The target, a MarR family transcriptional regulator from Hyphomicrobiales: MRRDLLQSLTLTLLQAGRVWRRAADEVVTAYGLTEATALPLLLIGRLGGDLRQTALAEALGVEGPSLVRLLDQLCEAGLVTRREDPTDRRAKVLHLTPEGLARAAAIEARFDALREVVFGALDDDDLRAALRVLRVLQADGSKVDKSKDSTVHKGSTVQKGSTVLANTRDEAAPAPRVNGGGRS

The starting design, a 63-residue minibinder: PKKLTEAEKEALRKKGYEEMKEFGLLEDPRLALYYFRNMVRQYAPGPSPELDEFAEEYIKSLQ

The two are predicted to dock like this:
């Protein structure tokens, strides 16, 4: 029955999120990081080159002062450097140090291995279907849904960044659907 | 975007090899490529298929 399926989906989503978060935390803790510091490190590695601090804050969905604190920790650990942008001396550009690059590489490989262990037996069609379902919660999966889920007030605790889920519905509240019809 | 000179490429190869060896990355081509490609991208920022190919070819040559 459709109602039971929807109920199971939302309950499973909450439980699956906790399981994945715990597994991810174990990975990053093995490399001396927390969930809070690992995500900025990995995004600097992925977005590479001339990543500005403000762009990173936007991608993480955090306020600038919170990001500064995380970057200070990463700099103190010798993993990140901040340099002035040669084209705008008031802007800071982020790089990974050699140790930061090596650690990001190792963490990414561990996440790839974990994903393969957990999801590797699934068909691509199943993976794409799951992503389609999850994107309903992200509005249309576009950057229009910036750093907040402003259309839902209660229970929203997870913001984007790489944490794709506003899975923060403590209840199966009717999240607004901005799924604007067929996508190609 | 400006191409790297051959001298710059050689300097990146030498620096990258020494660092990848220090961090024990040479045994896994995937880790080595991740490291070296990102090192090159930090040196010469901006999308560059040619520099990505340079990194891929260098790491492949080490295998």

The site centered on an alanine-rich target helix carrying P98, L101, A102 and A105, beside a strand (H95, L96) and a loop (G49, D50). The binder met it mainly with its second helix, joined by E19 and F23 from its first. All structures and outcomes here were computed rather than measured, with each swap judged by how a structure prediction model scored the interface. Each variant was built on and compared with the baseline, the best design up to that point.

## Variant 1: Y35L

Y35L lowered predicted affinity. In the binder's second helix, Y35 had rested against target P98, L101 and A102, and with leucine the model could not place the binder reliably. A smaller, nonaromatic side chain probably covered this patch less well.

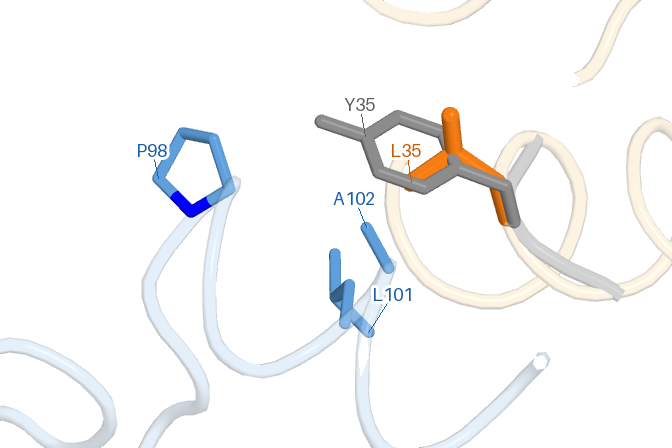
Y35L laid onto the earlier pose near target P98, L101 and A102, with the old side chain gray, the new one orange and target residues blue. Here and below, any dashes link polar atoms that lie close in one sampled model; a bond that most other predictions lack is treated as absent in the text.

## Variant 2: R30V

R30V brought a large predicted gain and became the baseline. Arginine had made no lasting target contact from this second-helix position, whereas valine sat against target A109. The binder shifted, moving its L31 from target A105 to A106 and letting its Y34 hydrogen-bond to target D112. A compact nonpolar group may have helped the helices settle together.

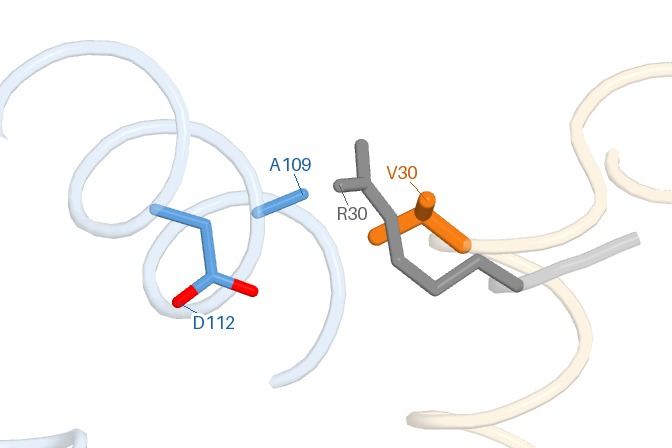
R30V beside target A109 and D112.

## Variant 3: M39W

With M39W, the design was predicted to bind far worse. Both side chains reached target L101 from the second helix, so the contacts do not explain the loss. The rigid indole may have fitted less comfortably than flexible methionine.

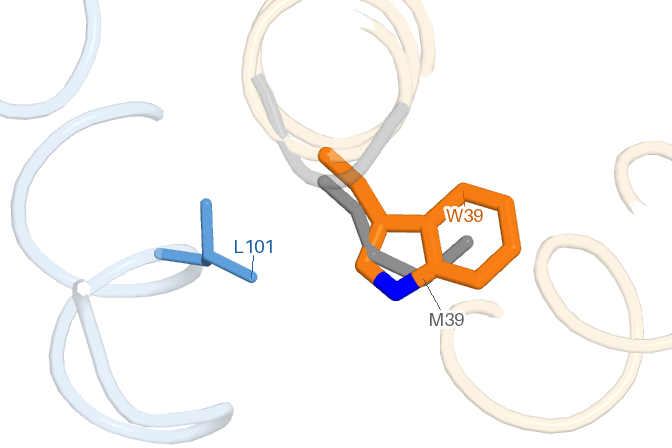
M39W next to target L101.

## Variant 4: E19I, Q42H, P45Q

Together, E19I, Q42H and P45Q caused a large predicted loss. Binder E19 had touched target P98, binder Q42 had hydrogen-bonded to the backbone of target L96, and binder P45 had grazed target G49. No dependable pose remained. Histidine may have failed to reproduce glutamine's bond, though no swap was isolated.

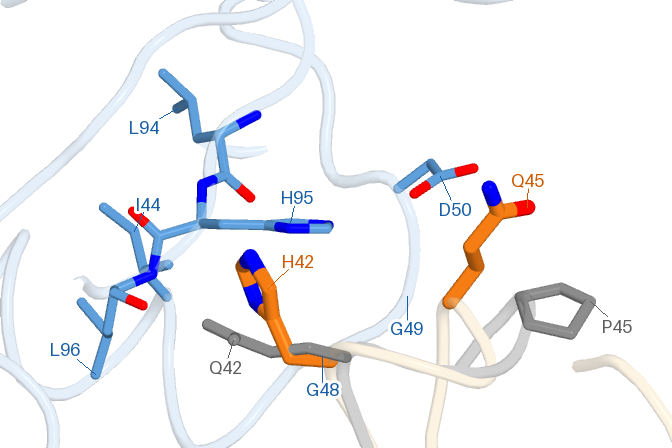
Q42H and P45Q superimposed on the earlier pose, near target G49, D50, H95 and L96.

## Variant 5: L31M

L31M left predicted affinity essentially unchanged and was not kept. Like leucine, methionine lay against target A106 and A109 from the second helix, suggesting that either hydrophobic chain could cover these methyl groups.

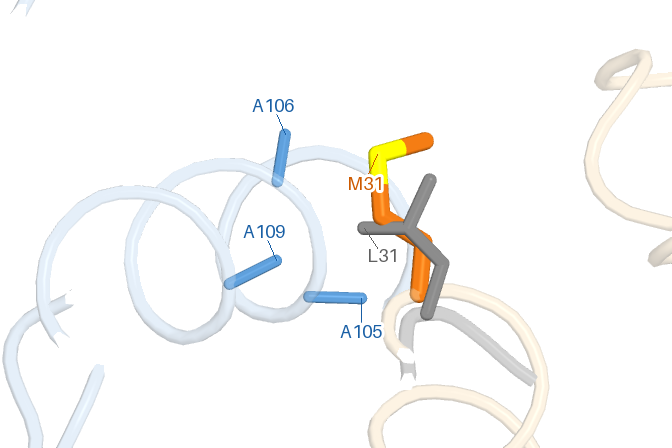
L31M facing target A105, A106 and A109.

## Variant 6: Y34P

Y34P was far inferior by the score. Binder Y34 had spanned target A105, E108, A109 and D112, hydrogen-bonding to the last, and without it the binder's placement became uncertain. Proline removed both ring and hydroxyl and, lacking a backbone NH, probably also disturbed the second helix.

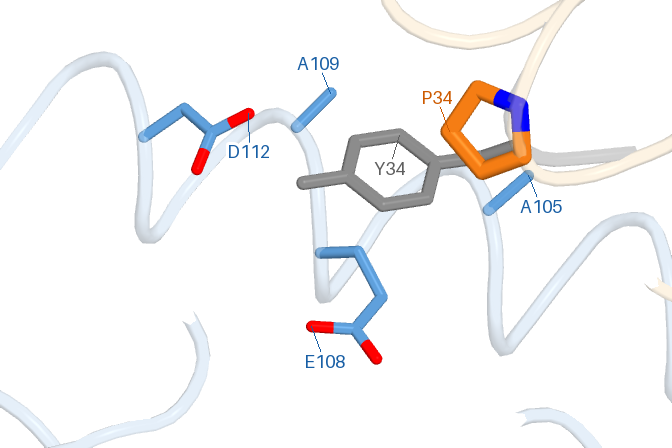
Y34P overlaid on the earlier pose, with target A105, E108, A109 and D112.

## Variant 7: F23N, Y34A, P47D

After F23N, Y34A and P47D, predicted affinity was much lower. Binder F23 had covered target P98, E99 and A102, binder Y34 had lain farther along that helix, and binder loop residue P47 had met target L47. The model found no convincing arrangement. Losing two aromatic rings is a plausible cause, but the aspartate may have contributed.

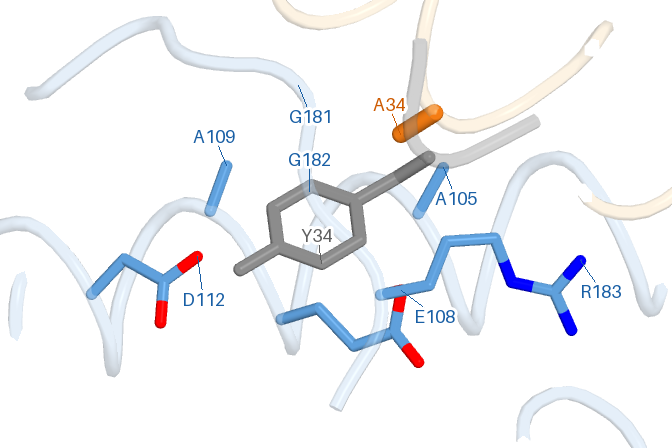
Y34A with target A105, E108, A109 and D112.

## Variant 8: L31E, Y35R, P45Q

The combination of L31E, Y35R and P45Q was predicted to bind much worse. Binder L31 and Y35 had covered a nonpolar stretch from target P98 to A109, while binder P45 only brushed the target loop. The new pose was unresolved, but burying charged groups on that stretch would likely be costly.

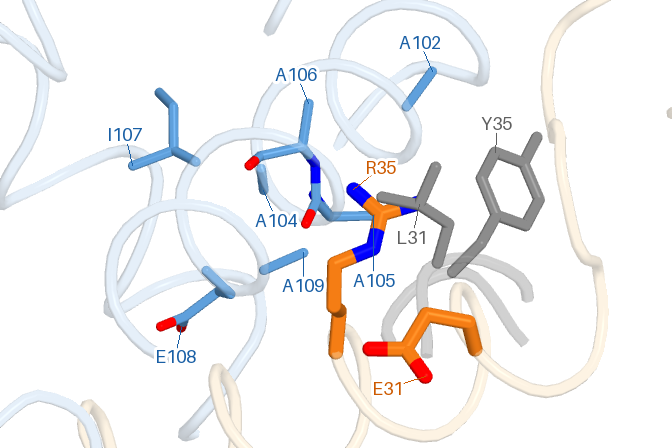
Y35R and L31E placed on the earlier pose, along target A102, A105, A106 and A109.

## Variant 9: L31I, Y35H, A44R

L31I, Y35H and A44R, all in the second helix, produced a predicted loss. Isoleucine kept leucine's partners and added target A105. Histidine lost target P98 but hydrogen-bonded to the backbone of target A102, and arginine gave up alanine's faint contact with target G49 and D50. The added contacts apparently did not offset what was lost, though the responsible swap is unclear.

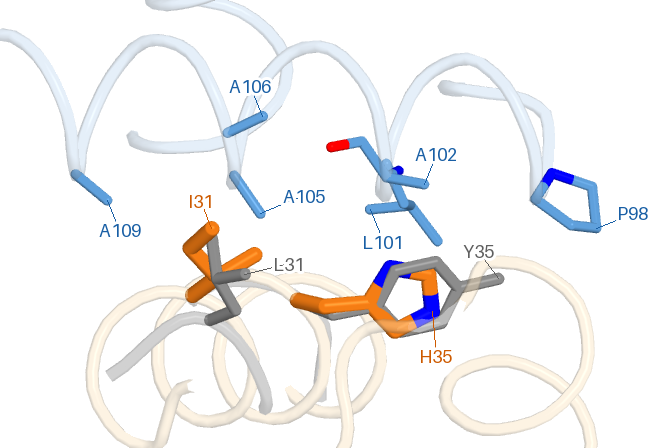
Y35H and L31I beside target P98, L101, A102, A105, A106 and A109.

## Variant 10: F23R, V30A, P45D

Predicted affinity fell steeply with F23R, V30A and P45D. The swaps replaced the ring over target P98, E99 and A102 with a charged chain, shortened the group against target A109, and put an acid near target G49 and D50. Any of these might explain why the binder no longer had a well-defined position.

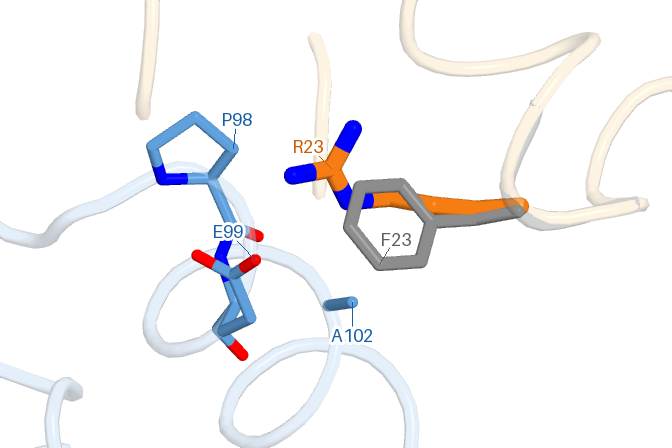
F23R mapped onto the earlier pose, facing target P98, E99 and A102.

## Variant 11: N38H, R41K, Q42E

N38H, R41K and Q42E made the design far inferior by the score. In the second helix, binder N38 had touched target G45, while binder R41 had hydrogen-bonded to the target backbone at R46 and G49, and binder Q42 at target L96. No reliable pose emerged. These modest-looking swaps may have broken precise bonds: lysine lacks arginine's geometry, and charged glutamate lacks glutamine's side-chain donor.

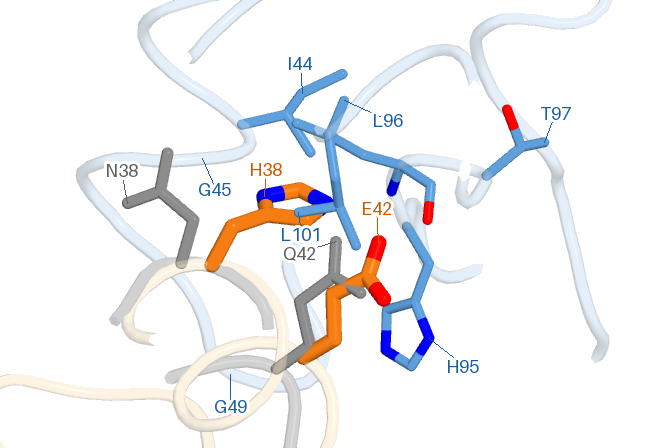
Q42E and N38H set on the earlier pose, near target G45, H95, L96 and L101.

## Variant 12: V30E, L31R, R41V

V30E, L31R and R41V led to a large predicted loss. Two nonpolar side chains that had faced target A106 and A109 became charged, and the arginine bonded to the backbone of target R46 was removed. The binder's placement was uncertain, and either kind of change could have been responsible.

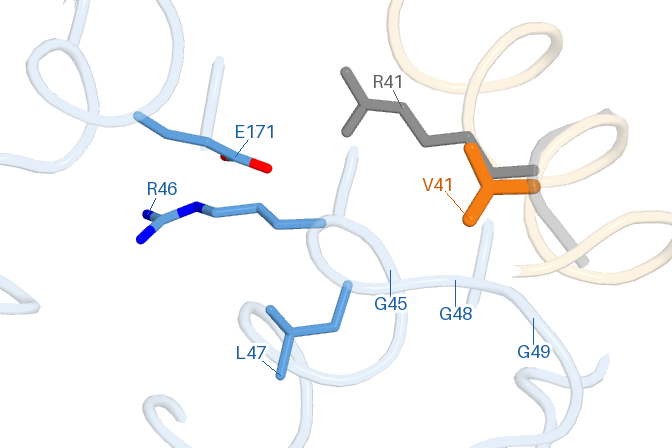
R41V laid over the earlier pose, beside target G45 through G49.

## Variant 13: L25V, L31A, P45G

With L25V, L31A and P45G, predicted affinity was much higher, and all three joined R30V in the baseline. In the loop after the first helix, binder V25 reached target A102, where leucine had held no consistent contact. Binder A31 met target A105 instead of A106 and A109, and binder G45 skimmed target G49 and D50. Binder V30 also gained target D112, while binder Y35 lost target P98. Smaller side chains may have allowed a closer fit, but the credit belongs to the set.

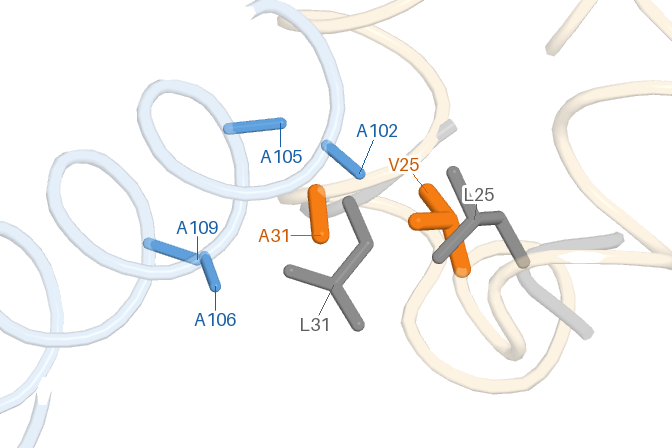
L31A and L25V against target A102, A105, A106 and A109.

## Variant 14: R13M, E19Q, A31V

R13M, E19Q and A31V were together about level by the score, so the baseline stood. In the binder's first helix, position 13 still made no stable target contact, and Q19 touched target P98 as glutamate had. Binder V31 added target A106, but binder V25 lost target A102 and binder V30 lost target D112, perhaps an even trade.

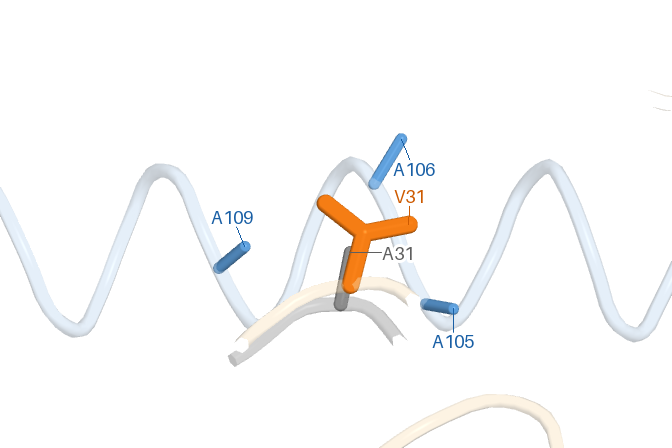
A31V near target A105, A106 and A109.

## Variant 15: G45K

G45K, in the binder's loop, made no appreciable difference to predicted affinity and was not retained. Glycine had only grazed target G49 and D50, whereas lysine formed a salt bridge with D50. Such surface pairs often yield little, since the charges give up water and the lysine loses mobility.

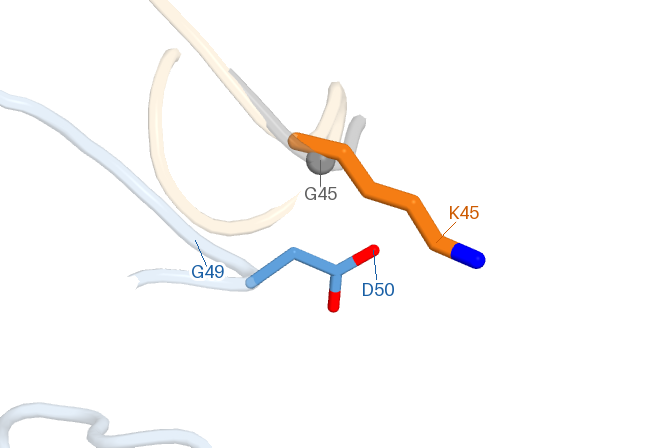
Binder G45K beside target G49 and D50.

## Variant 16: V30Y, N38E, Q42H

The variant carrying V30Y, N38E and Q42H was predicted to bind worse. Tyrosine added target E108, glutamate met target L101 instead of G45, and histidine kept target H95 but lost the bond to the L96 backbone. The binder shifted, breaking the bond from its Y34 to target D112 and parting its M39 from target L101. The lost hydrogen bonds may have outweighed the new packing.

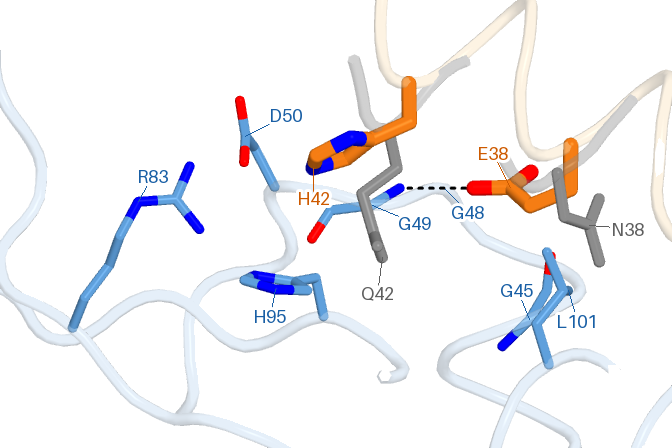
Q42H and N38E among target G45, G49, H95 and L101.

## The best design and what the target wants

The best design carried L25V, R30V, L31A and P45G, was far superior to the start by the score, and had a confidently modelled interface: PKKLTEAEKEALRKKGYEEMKEFGVLEDPVAALYYFRNMVRQYAGGPSPELDEFAEEYIKSLQ

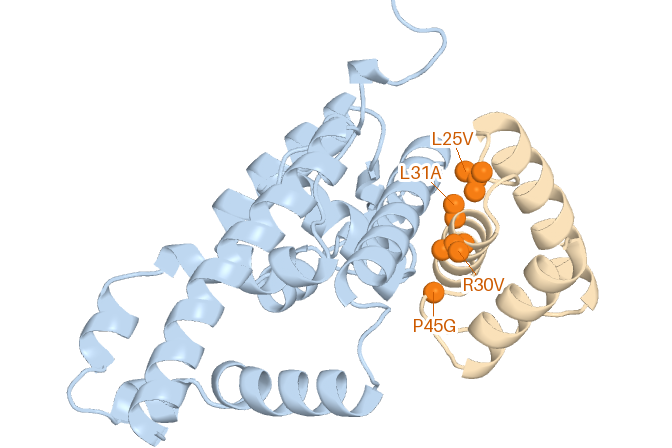
The whole final complex, with the target pale blue, the binder pale orange and side chains that differ from the start as orange spheres.

The predictions favor compact nonpolar side chains against the target's alanines. Valine at binder position 30 has the clearest support, while V25 and A31 helped as part of a set with G45. Position 31 tolerated several nonpolar residues. Around these, the predictions favor aromatic rings: binder F23 over target P98 and A102, binder Y35 over target L101 and A102, and binder Y34 along the helix, bonded to target D112.

At the other end of the site, they favor keeping flexible binder M39 against target L101, binder N38 against target G45, and binder R41 and Q42 bonded to the target backbone, although those last three were changed only in combinations. A salt bridge from binder position 45 added no predicted benefit.

The swaps to avoid in the binder are proline at 34, leucine at 35 and tryptophan at 39. Combined swaps also suggest keeping charges away from positions 23, 30, 31 and 35, which face the largely nonpolar side of the target helix.